# Side-chain chemistry of a minibinder against NrdR

The site on the transcriptional repressor NrdR posed a mixed chemical problem. Its aromatic and aliphatic side chains lay among lysines, arginines and glutamates, so a binder had to cover nonpolar surface while leaving charges paired or exposed to water. All structures and effects on binding here are a prediction model's presumably reasonable guesses, and none was measured.

Target sequence: MKCHHCQSCENKVVESRDVADGDAIRRRRECLSCGYRFTTYERVERPSLVVVKRSGVRQLFSREKLLSGLQKACEKTPVTNMQLESFVGSIERELYGRGEPEVESVRIGELVMQGLPGLSEVAYVRFASVYRHFKDITGFEKELSKMRDARSSQVDPKSQSVKKQAKR

Starting binder, 79 residues: SREAEKIFRLARELYELLNEMPMSEEQRRRATDAFERIIELASKEEITDETIEEMLDTFEQMINLAWEVAKDEGILNFQ

Predicted structure:
Amino acid sequence: MKCHHCQSCENKVVESRDVADGDAIRRRRECLSCGYRFTTYERVERPSLVVVKRSGVRQLFSREKLLSGLQKACEKTPVTNMQLESFVGSIERELYGRGEPEVESVRIGELVMQGLPGLSEVAYVRFASVYRHFKDITGFEKELSKMRDARSSQVDPKSQSVKKQAKR
Amino acid sequence: SREAEKIFRLARELYELLNEMPMSEEQRRRATDAFERIIELASKEEITDETIEEMLDTFEQMINLAWEVAKDEGILNFQ
């Protein structure tokens, strides 16, 4: 650990405490060469988490997208920002705790659906309504794909011609 | 045609879903125009492969509009 003042790597820890509900250790350090004091935080490194969207598109998990959606669902409810941060934190612990590099977006929606009633019934109803719309639209996409696949699997060169073009 | 009837039923169900969602006036006009096109195509006396393909394309346009409308709510943008 380099001192920013003199570039010495010799320092001692003068104070340590758990912070962020045990997710990090804050350490106050003193440089043994120049006496400069500085603070470091130690956290478990989290690997990147890829969210696989319903379309197959892959994006990095975004805490801020999740929080933003929940803030909208919780508008005009008694839910505080601290409650929302704690709820998002519980979702993150579940997602990262599995240790898998990818997660389907549907799974994130399910985790929200499971926990949101305990936070706010109103927010749950709003979220559930929008979540049901997403699932229903996905169902229509699957039906479209099935119909297009069925037409492709029926392909023989003559089956694609106008009905009146008989085999001659 | 069984294909045309199936596409019509799915498009009607999707149109009903769209009408449950908050749409702008422009989005509502697009939804109505697309469903009216499906009705017109399904009502033809002769349903060709070209007719079916246009019905599928129009149904896909309705699906894309439904996603646009659903995403405008902002609640599930992480999805």
């Amino acid at each position: 650990m380099k001192c920013h003042h003199c570039q010495s790597c010799e320092n001692k820890v003068v104070e340590s405490r758990d912070v962020a509900d045990g997710d990090a250790i804050r350490r106050r350090r003193e440089c043994l060469s120049c006496g400069y004091r500085f603070t470091t935080y130690e956290r478990v490194e989290r690997p990147s988490l890829v969210v696989v969207k319903r379309s197959g598109v892959r994006q990095l998990f975004s805490r801020e997208k999740l929080l933003s959606g929940l803030q909208k669902a919780c508008e005009k409810t008694p839910v505080t920002n601290m409650q929302l941060e704690s709820f998002v934190g519980s979702i993150e612990r579940e997602l990262y705790g599995r240790g898998e590099p990818e997660v389907e977006s549907v799974r994130i929606g399910e985790l929200v659906m499971q926990g949101l009633p305990g936070l706010s019934e109103v927010a749950y109803v709003r979220f559930a309504s929008v979540y049901r719309h997403f699932k229903d639209i996905t169902g229509f996409e699957k039906e479209l794909s099935k119909m297009r696949d069925a037409r492709s699997s029926q392909v023989d060169p003559k089956s694609q011609s106008v009905k009146k073009q008989a085999k001659r | 045609s069984r294909e045309a009837e199936k596409i019509f039923r799915l498009a009607r169900e999707l149109y009903e879903l769209l009408n449950e969602m908050p749409m702008s006036e422009e989005q509502r006009r697009r939804a109505t125009d697309a469903f009216e096109r499906i009705i017109e195509l399904a009502s033809k006396e002769e349903i060709t492969d070209e007719t079916i393909e246009e019905m599928l394309d129009t149904f896909e346009q309705m699906i894309n509009l439904a996603w646009e409308v659903a995403k405008d709510e902002g609640i599930l943008n992480f999805q």

Binder helices 1 and 3 lay against the target helix carrying F140, L144 and M147. The binder's C-terminal loop reached toward target F127, Y131 and F134. Each variant was made from the working design, the best so far, and compared with it.

## 1. K6R

K6R left computed binding about unchanged and was not kept. At this helix 1 position, lysine and arginine both formed a salt bridge with target E143 and rested against target M147, as suits a long side chain with a positive tip.

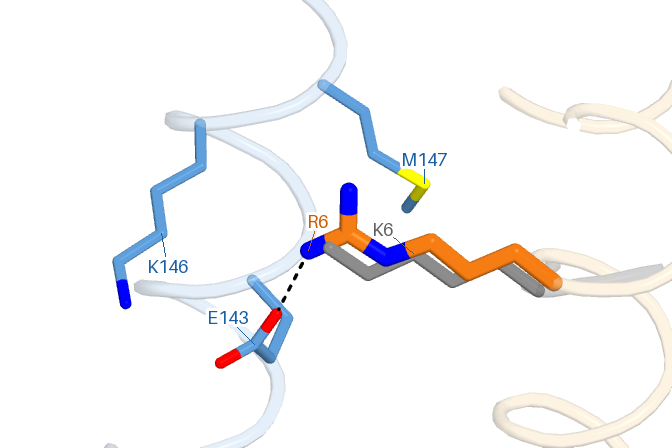
K6R beside target E143, K146 and M147, with the old side chain gray, the new one orange and target residues blue. Only one of the repeated predictions is pictured each time, with dashes for its possible hydrogen bonds; some don't hold up in repeat predictions, and the text doesn't count them.

## 2. W67F

W67F came out ahead in the prediction and became the working design. The helix 3 tryptophan had touched target R54, F134, I137 and E141, hydrogen-bonding to the last. Phenylalanine gave up that bond, kept those neighbors and added target T138, while binder I75 lost target V130. The smaller ring may have fitted well enough to outweigh the lost bond.

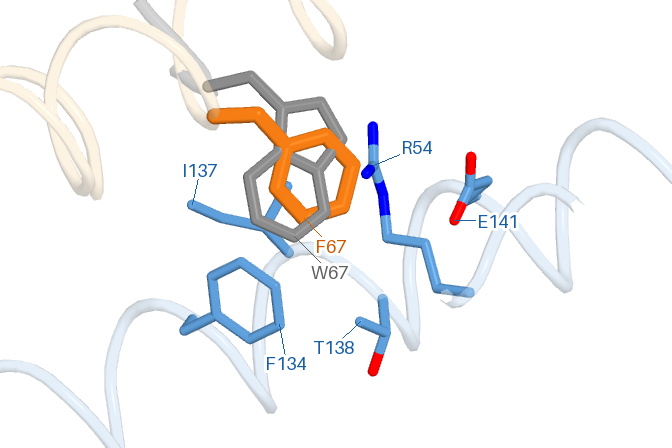
W67F among target R54, F134, I137, T138 and E141.

## 3. K6R

Repeated on the F67 background, K6R again came out level in the prediction and was dropped. Arginine reproduced lysine's contacts with target E143 and M147.

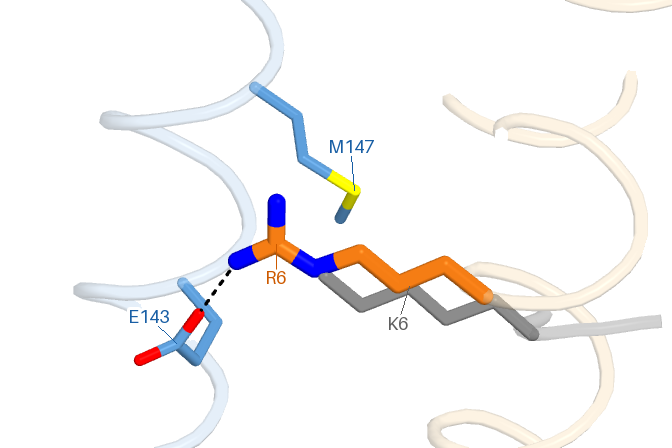
K6R with target E143 and M147.

## 4. E13Q

Computed binding held steady with E13Q, which was not adopted. Glutamine in helix 1 lay against target F140 as glutamate had, suggesting that the charge mattered little. Binder D49 also gained a backbone hydrogen bond with target R151.

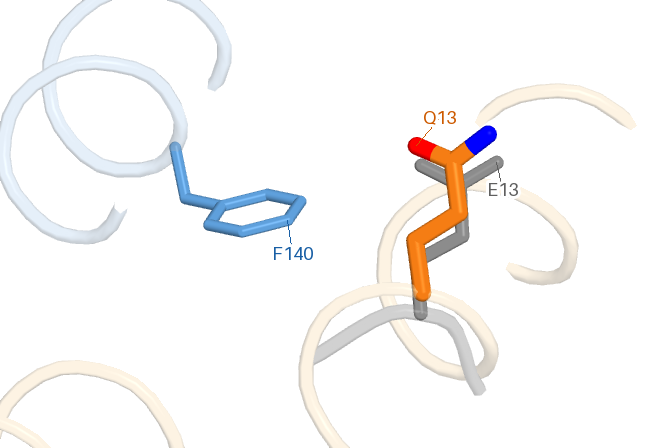
E13Q next to target F140.

## 5. E13R and L14A

Together, E13R and L14A came out behind in the prediction and were discarded. Both helix 1 positions still reached target F140, but binder L10 and F59 lost target M147. New contacts elsewhere with target H133, I137 and R151 did not compensate. Alanine may have covered the target's F140 ring less well than leucine, though neither mutation was tested alone.

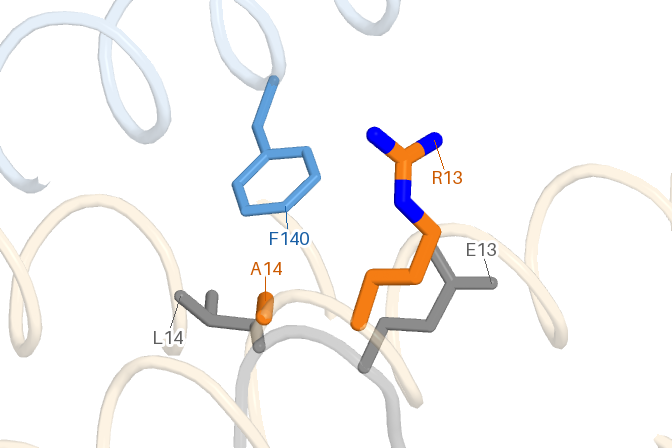
E13R and L14A around target F140.

## 6. L17M and I75T

Computed binding went down with L17M and I75T, and neither was kept. In helix 1, position 17 traded target H133 for I137. In the terminal loop, isoleucine had touched target K72, A73 and F127, whereas the smaller, more polar threonine reached only K72. Binder L76 also lost target F134. Poorer nonpolar contact by the loop was plausible, but either mutation could have been responsible.

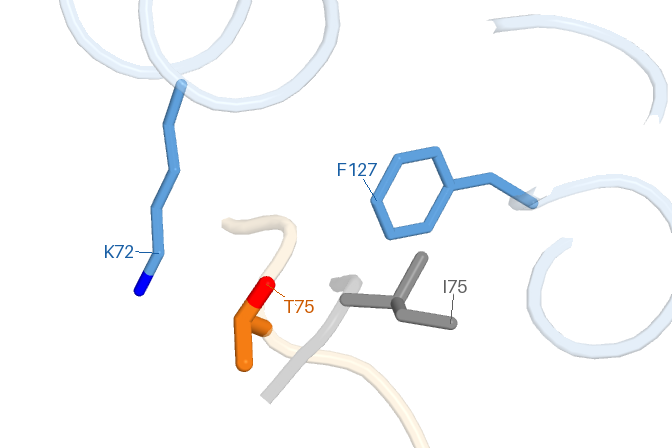
I75T near target K72 and F127, with the old binder overlaid on the new pose.

## 7. G74W

G74W fell behind in the prediction and was set aside. The loop glycine had only grazed target S68, G69 and K72. Tryptophan reached target F127 and V130, while binder L17 lost target H133 and binder F67 lost target T138. The ring may have shifted the binder, or the loop may have needed glycine's backbone freedom.

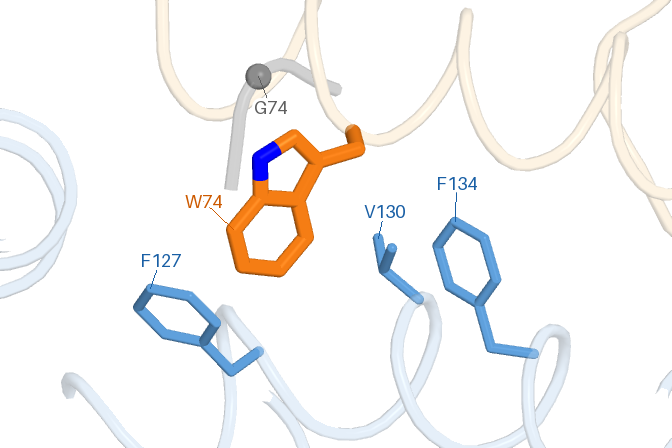
G74W with target F127, V130 and F134.

## 8. F59L

F59L made little difference to computed binding, so F59 stayed. The helix 3 ring had contacted target F140, L144 and M147, while leucine merely brushed L144. The contacts did not explain why this loss was tolerated.

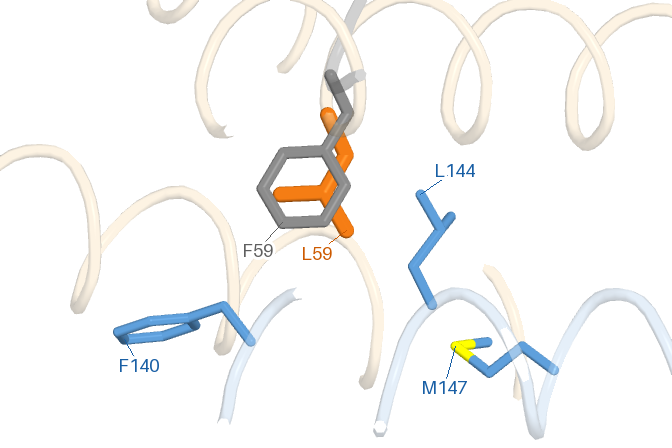
F59L facing target F140, L144 and M147.

## 9. K6S

K6S roughly tied with the working design in the prediction and was not retained. The short serine lost both the salt bridge to target E143 and the contact with target M147, so these apparently contributed little. An exposed ion pair often gains little over leaving both charges in water.

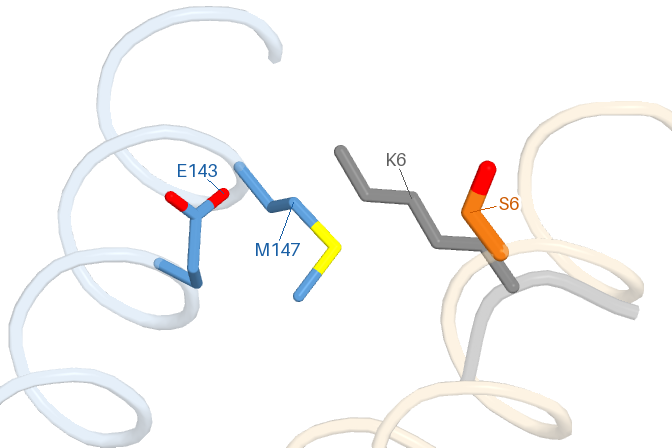
K6S near target E143 and M147.

## 10. A70V

With A70V, computed binding went up, and the mutation joined W67F in the working design. Alanine, late in helix 3, had scarcely reached target V130, F134 and I137. Valine settled against F134, its extra methyl groups probably filling space beside the ring. Binder E73 also gained contact with target V130, and binder K71 no longer sat near the like charge of target R54, either of which may have helped.

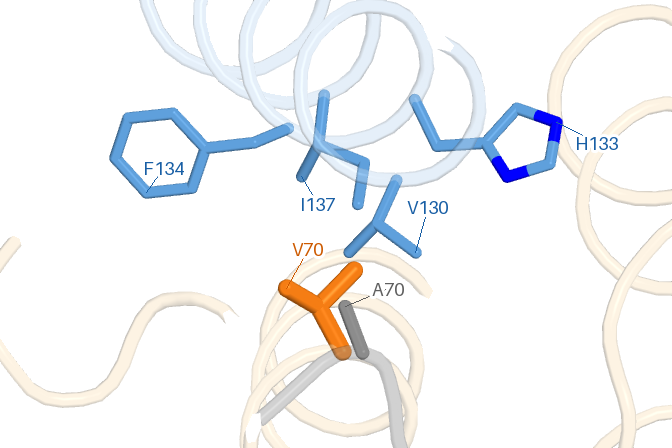
A70V among target V130, H133, F134 and I137.

## 11. K71R

The prediction was essentially flat for K71R, which was left out. Neither side chain at this helix 3 position held a lasting target contact. Binder N77 picked up target K65 and S68 without evident benefit.

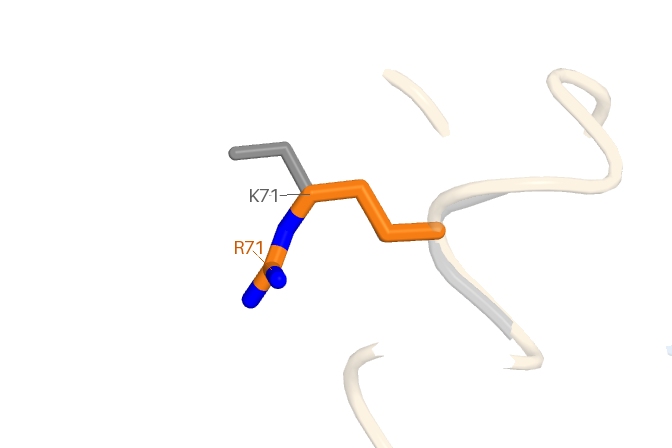
K71R, with no target residue near enough to draw.

## 12. I7L

I7L came out even in the prediction and was not carried forward. Both isomers offered target M147 a similar nonpolar surface from helix 1. Binder L10 and F59 lost that methionine at no apparent cost.

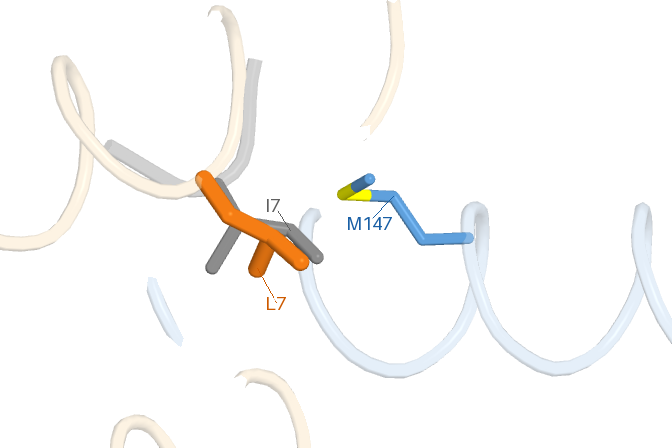
I7L beside target M147.

## 13. I75A

Computed binding went down sharply with I75A, and isoleucine stayed. Alanine kept target K72 but lost target A73 and F127. Further along the loop, binder L76 lost target Y131, and binder F78 lost target G109 and its backbone hydrogen bond with target K53. This single mutation suggested that bulk at position 75 both covered the target and helped seat the rest of the loop.

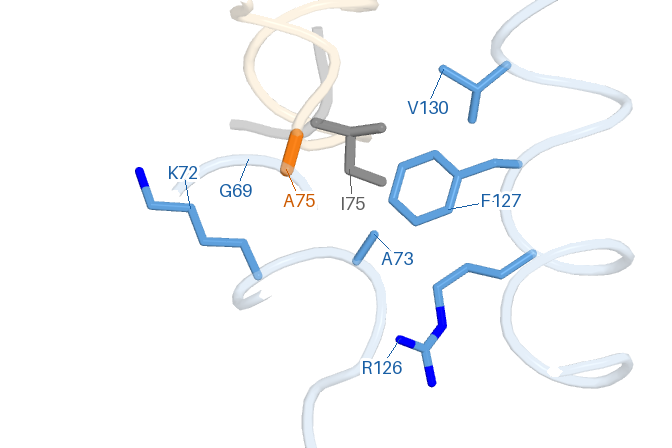
I75A with target G69, K72, A73, R126, F127 and V130.

## 14. L10F and D49A

The pair L10F and D49A finished level in the prediction and was not kept. Phenylalanine in helix 1 met target F140, E143 and M147, as leucine had. In helix 3, position 49 exchanged its salt bridge with target R151 for a backbone hydrogen bond, and the bridge from binder K6 to target E143 also disappeared. Either these ion pairs mattered little or opposing effects canceled.

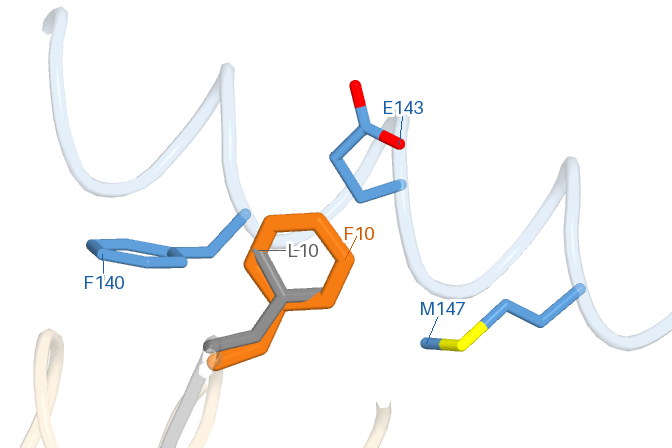
L10F against target F140, E143 and M147.

## 15. E13K and Q79E

Computed binding barely moved with E13K and Q79E, and the working design stood. Position 13 still touched target F140 despite the charge reversal. At the binder's C-terminus, glutamate kept a hydrogen bond to target S105 and contact with target F134. It gained a backbone hydrogen bond with target K53 as binder F78 lost its own, perhaps an even exchange.

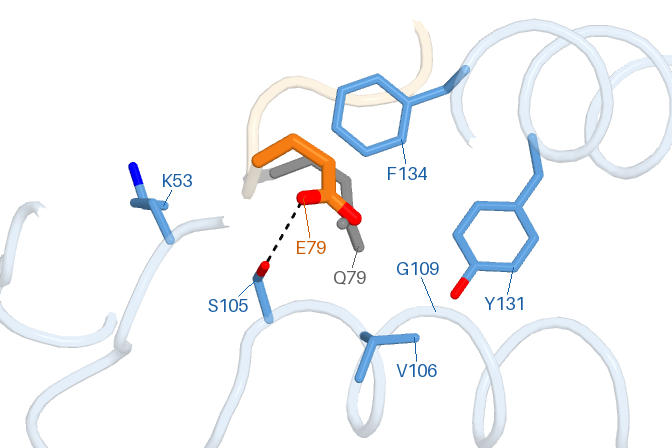
Q79E among target K53, S105, V106, G109, Y131 and F134.

## 16. I75Y

I75Y came out neither ahead nor behind in the prediction and was not adopted. Tyrosine kept target K72 and A73 and exchanged target F127 for R126 and V130. Unlike alanine, it seemed large enough to stand in for isoleucine, even with somewhat different partners.

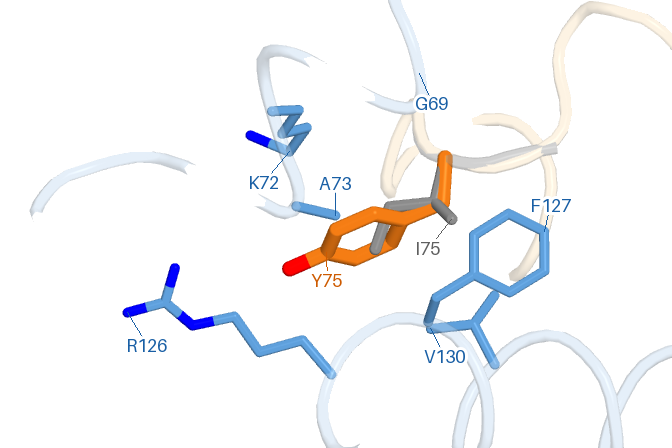
I75Y with target G69, K72, A73, R126, F127 and V130.

## 17. E73Q and Q79M

E73Q with Q79M moved ahead in the prediction, and both entered the working design. Position 73 in helix 3 lost its charge and stayed against target V130. At position 79, glutamine had hydrogen-bonded to target S105 and touched target F134. Methionine retained both neighbors, with a backbone hydrogen bond to S105, and added target V106, G109 and Y131. Binder E20 also gained a hydrogen bond to target H133. A flexible nonpolar chain plausibly suited the largely nonpolar surroundings of position 79, but the two mutations were not separated.

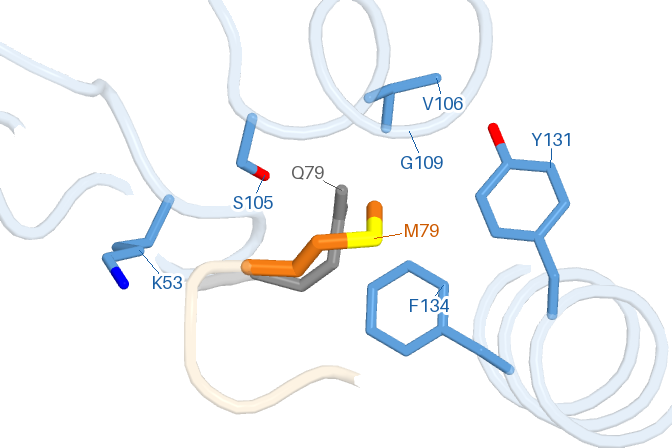
Q79M among target K53, S105, V106, G109, Y131 and F134.

## 18. I75W and L76M

Combining I75W and L76M sent computed binding down, and both were dropped. Tryptophan kept isoleucine's partners and added target R126 and V130. Methionine matched leucine's contacts with target F127, V130, Y131 and F134. Despite other gains along the loop, binder F78 lost target G109 and binder M79 lost target Y131. The pair may have displaced the loop's end, though neither mutation could be blamed alone.

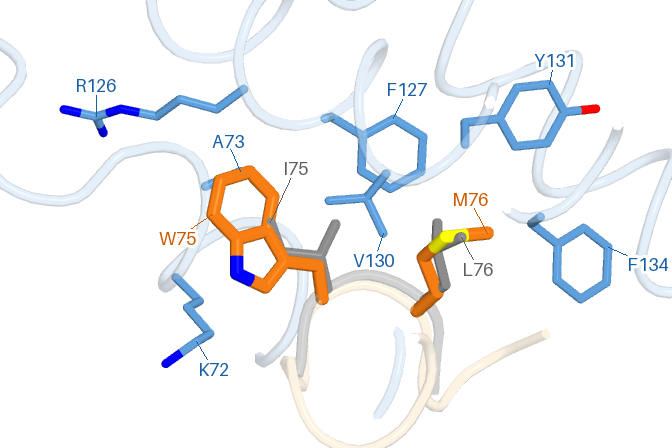
I75W and L76M with target K72, A73, R126, F127, V130, Y131 and F134.

## The final design

The best design was variant 17, carrying W67F, A70V, E73Q and Q79M. It came out far ahead of the start in the prediction, and its interface was modeled with confidence.

Final sequence: SREAEKIFRLARELYELLNEMPMSEEQRRRATDAFERIIELASKEEITDETIEEMLDTFEQMINLAFEVVKDQGILNFM

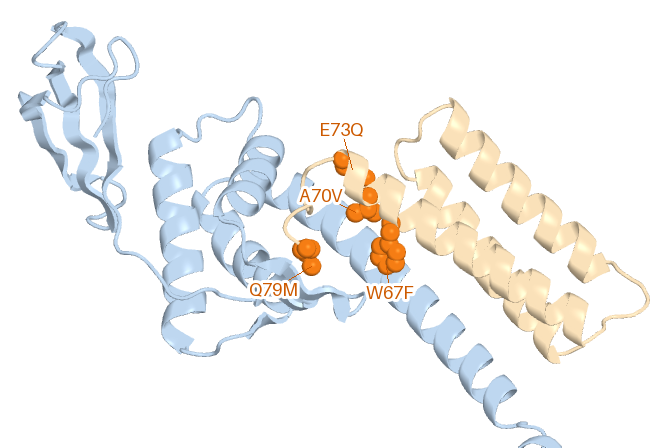
The final complex, with the target pale blue, the binder pale orange and side chains that differ from the start as orange spheres.

## What the predictions favored

The predictions favored well-fitted nonpolar side chains at the end of binder helix 3 and in the terminal loop, around target F127, Y131 and F134. Phenylalanine was preferred to tryptophan at binder position 67, and valine to alanine at 70. Position 75 needed a substantial side chain, with isoleucine and tyrosine about equal. Binder Q73 and M79 were favored as a pair, while L76 and F78 made broad nonpolar contact but were never mutated alone.

Binder L10, L14, L56, F59 and I63 covered the target's F140, L144 and M147 surface, and acidic binder residues paired with target R148 and R151. This region tolerated conservative nonpolar swaps, and charge changes at binder positions 6, 13 and 49 brought no predicted gain.

The predictions argued most strongly against alanine at binder position 75. They also disfavored tryptophan in place of G74 and the pairs E13R/L14A, L17M/I75T and I75W/L76M. A larger side chain that touched more of the target was not, by that alone, favored.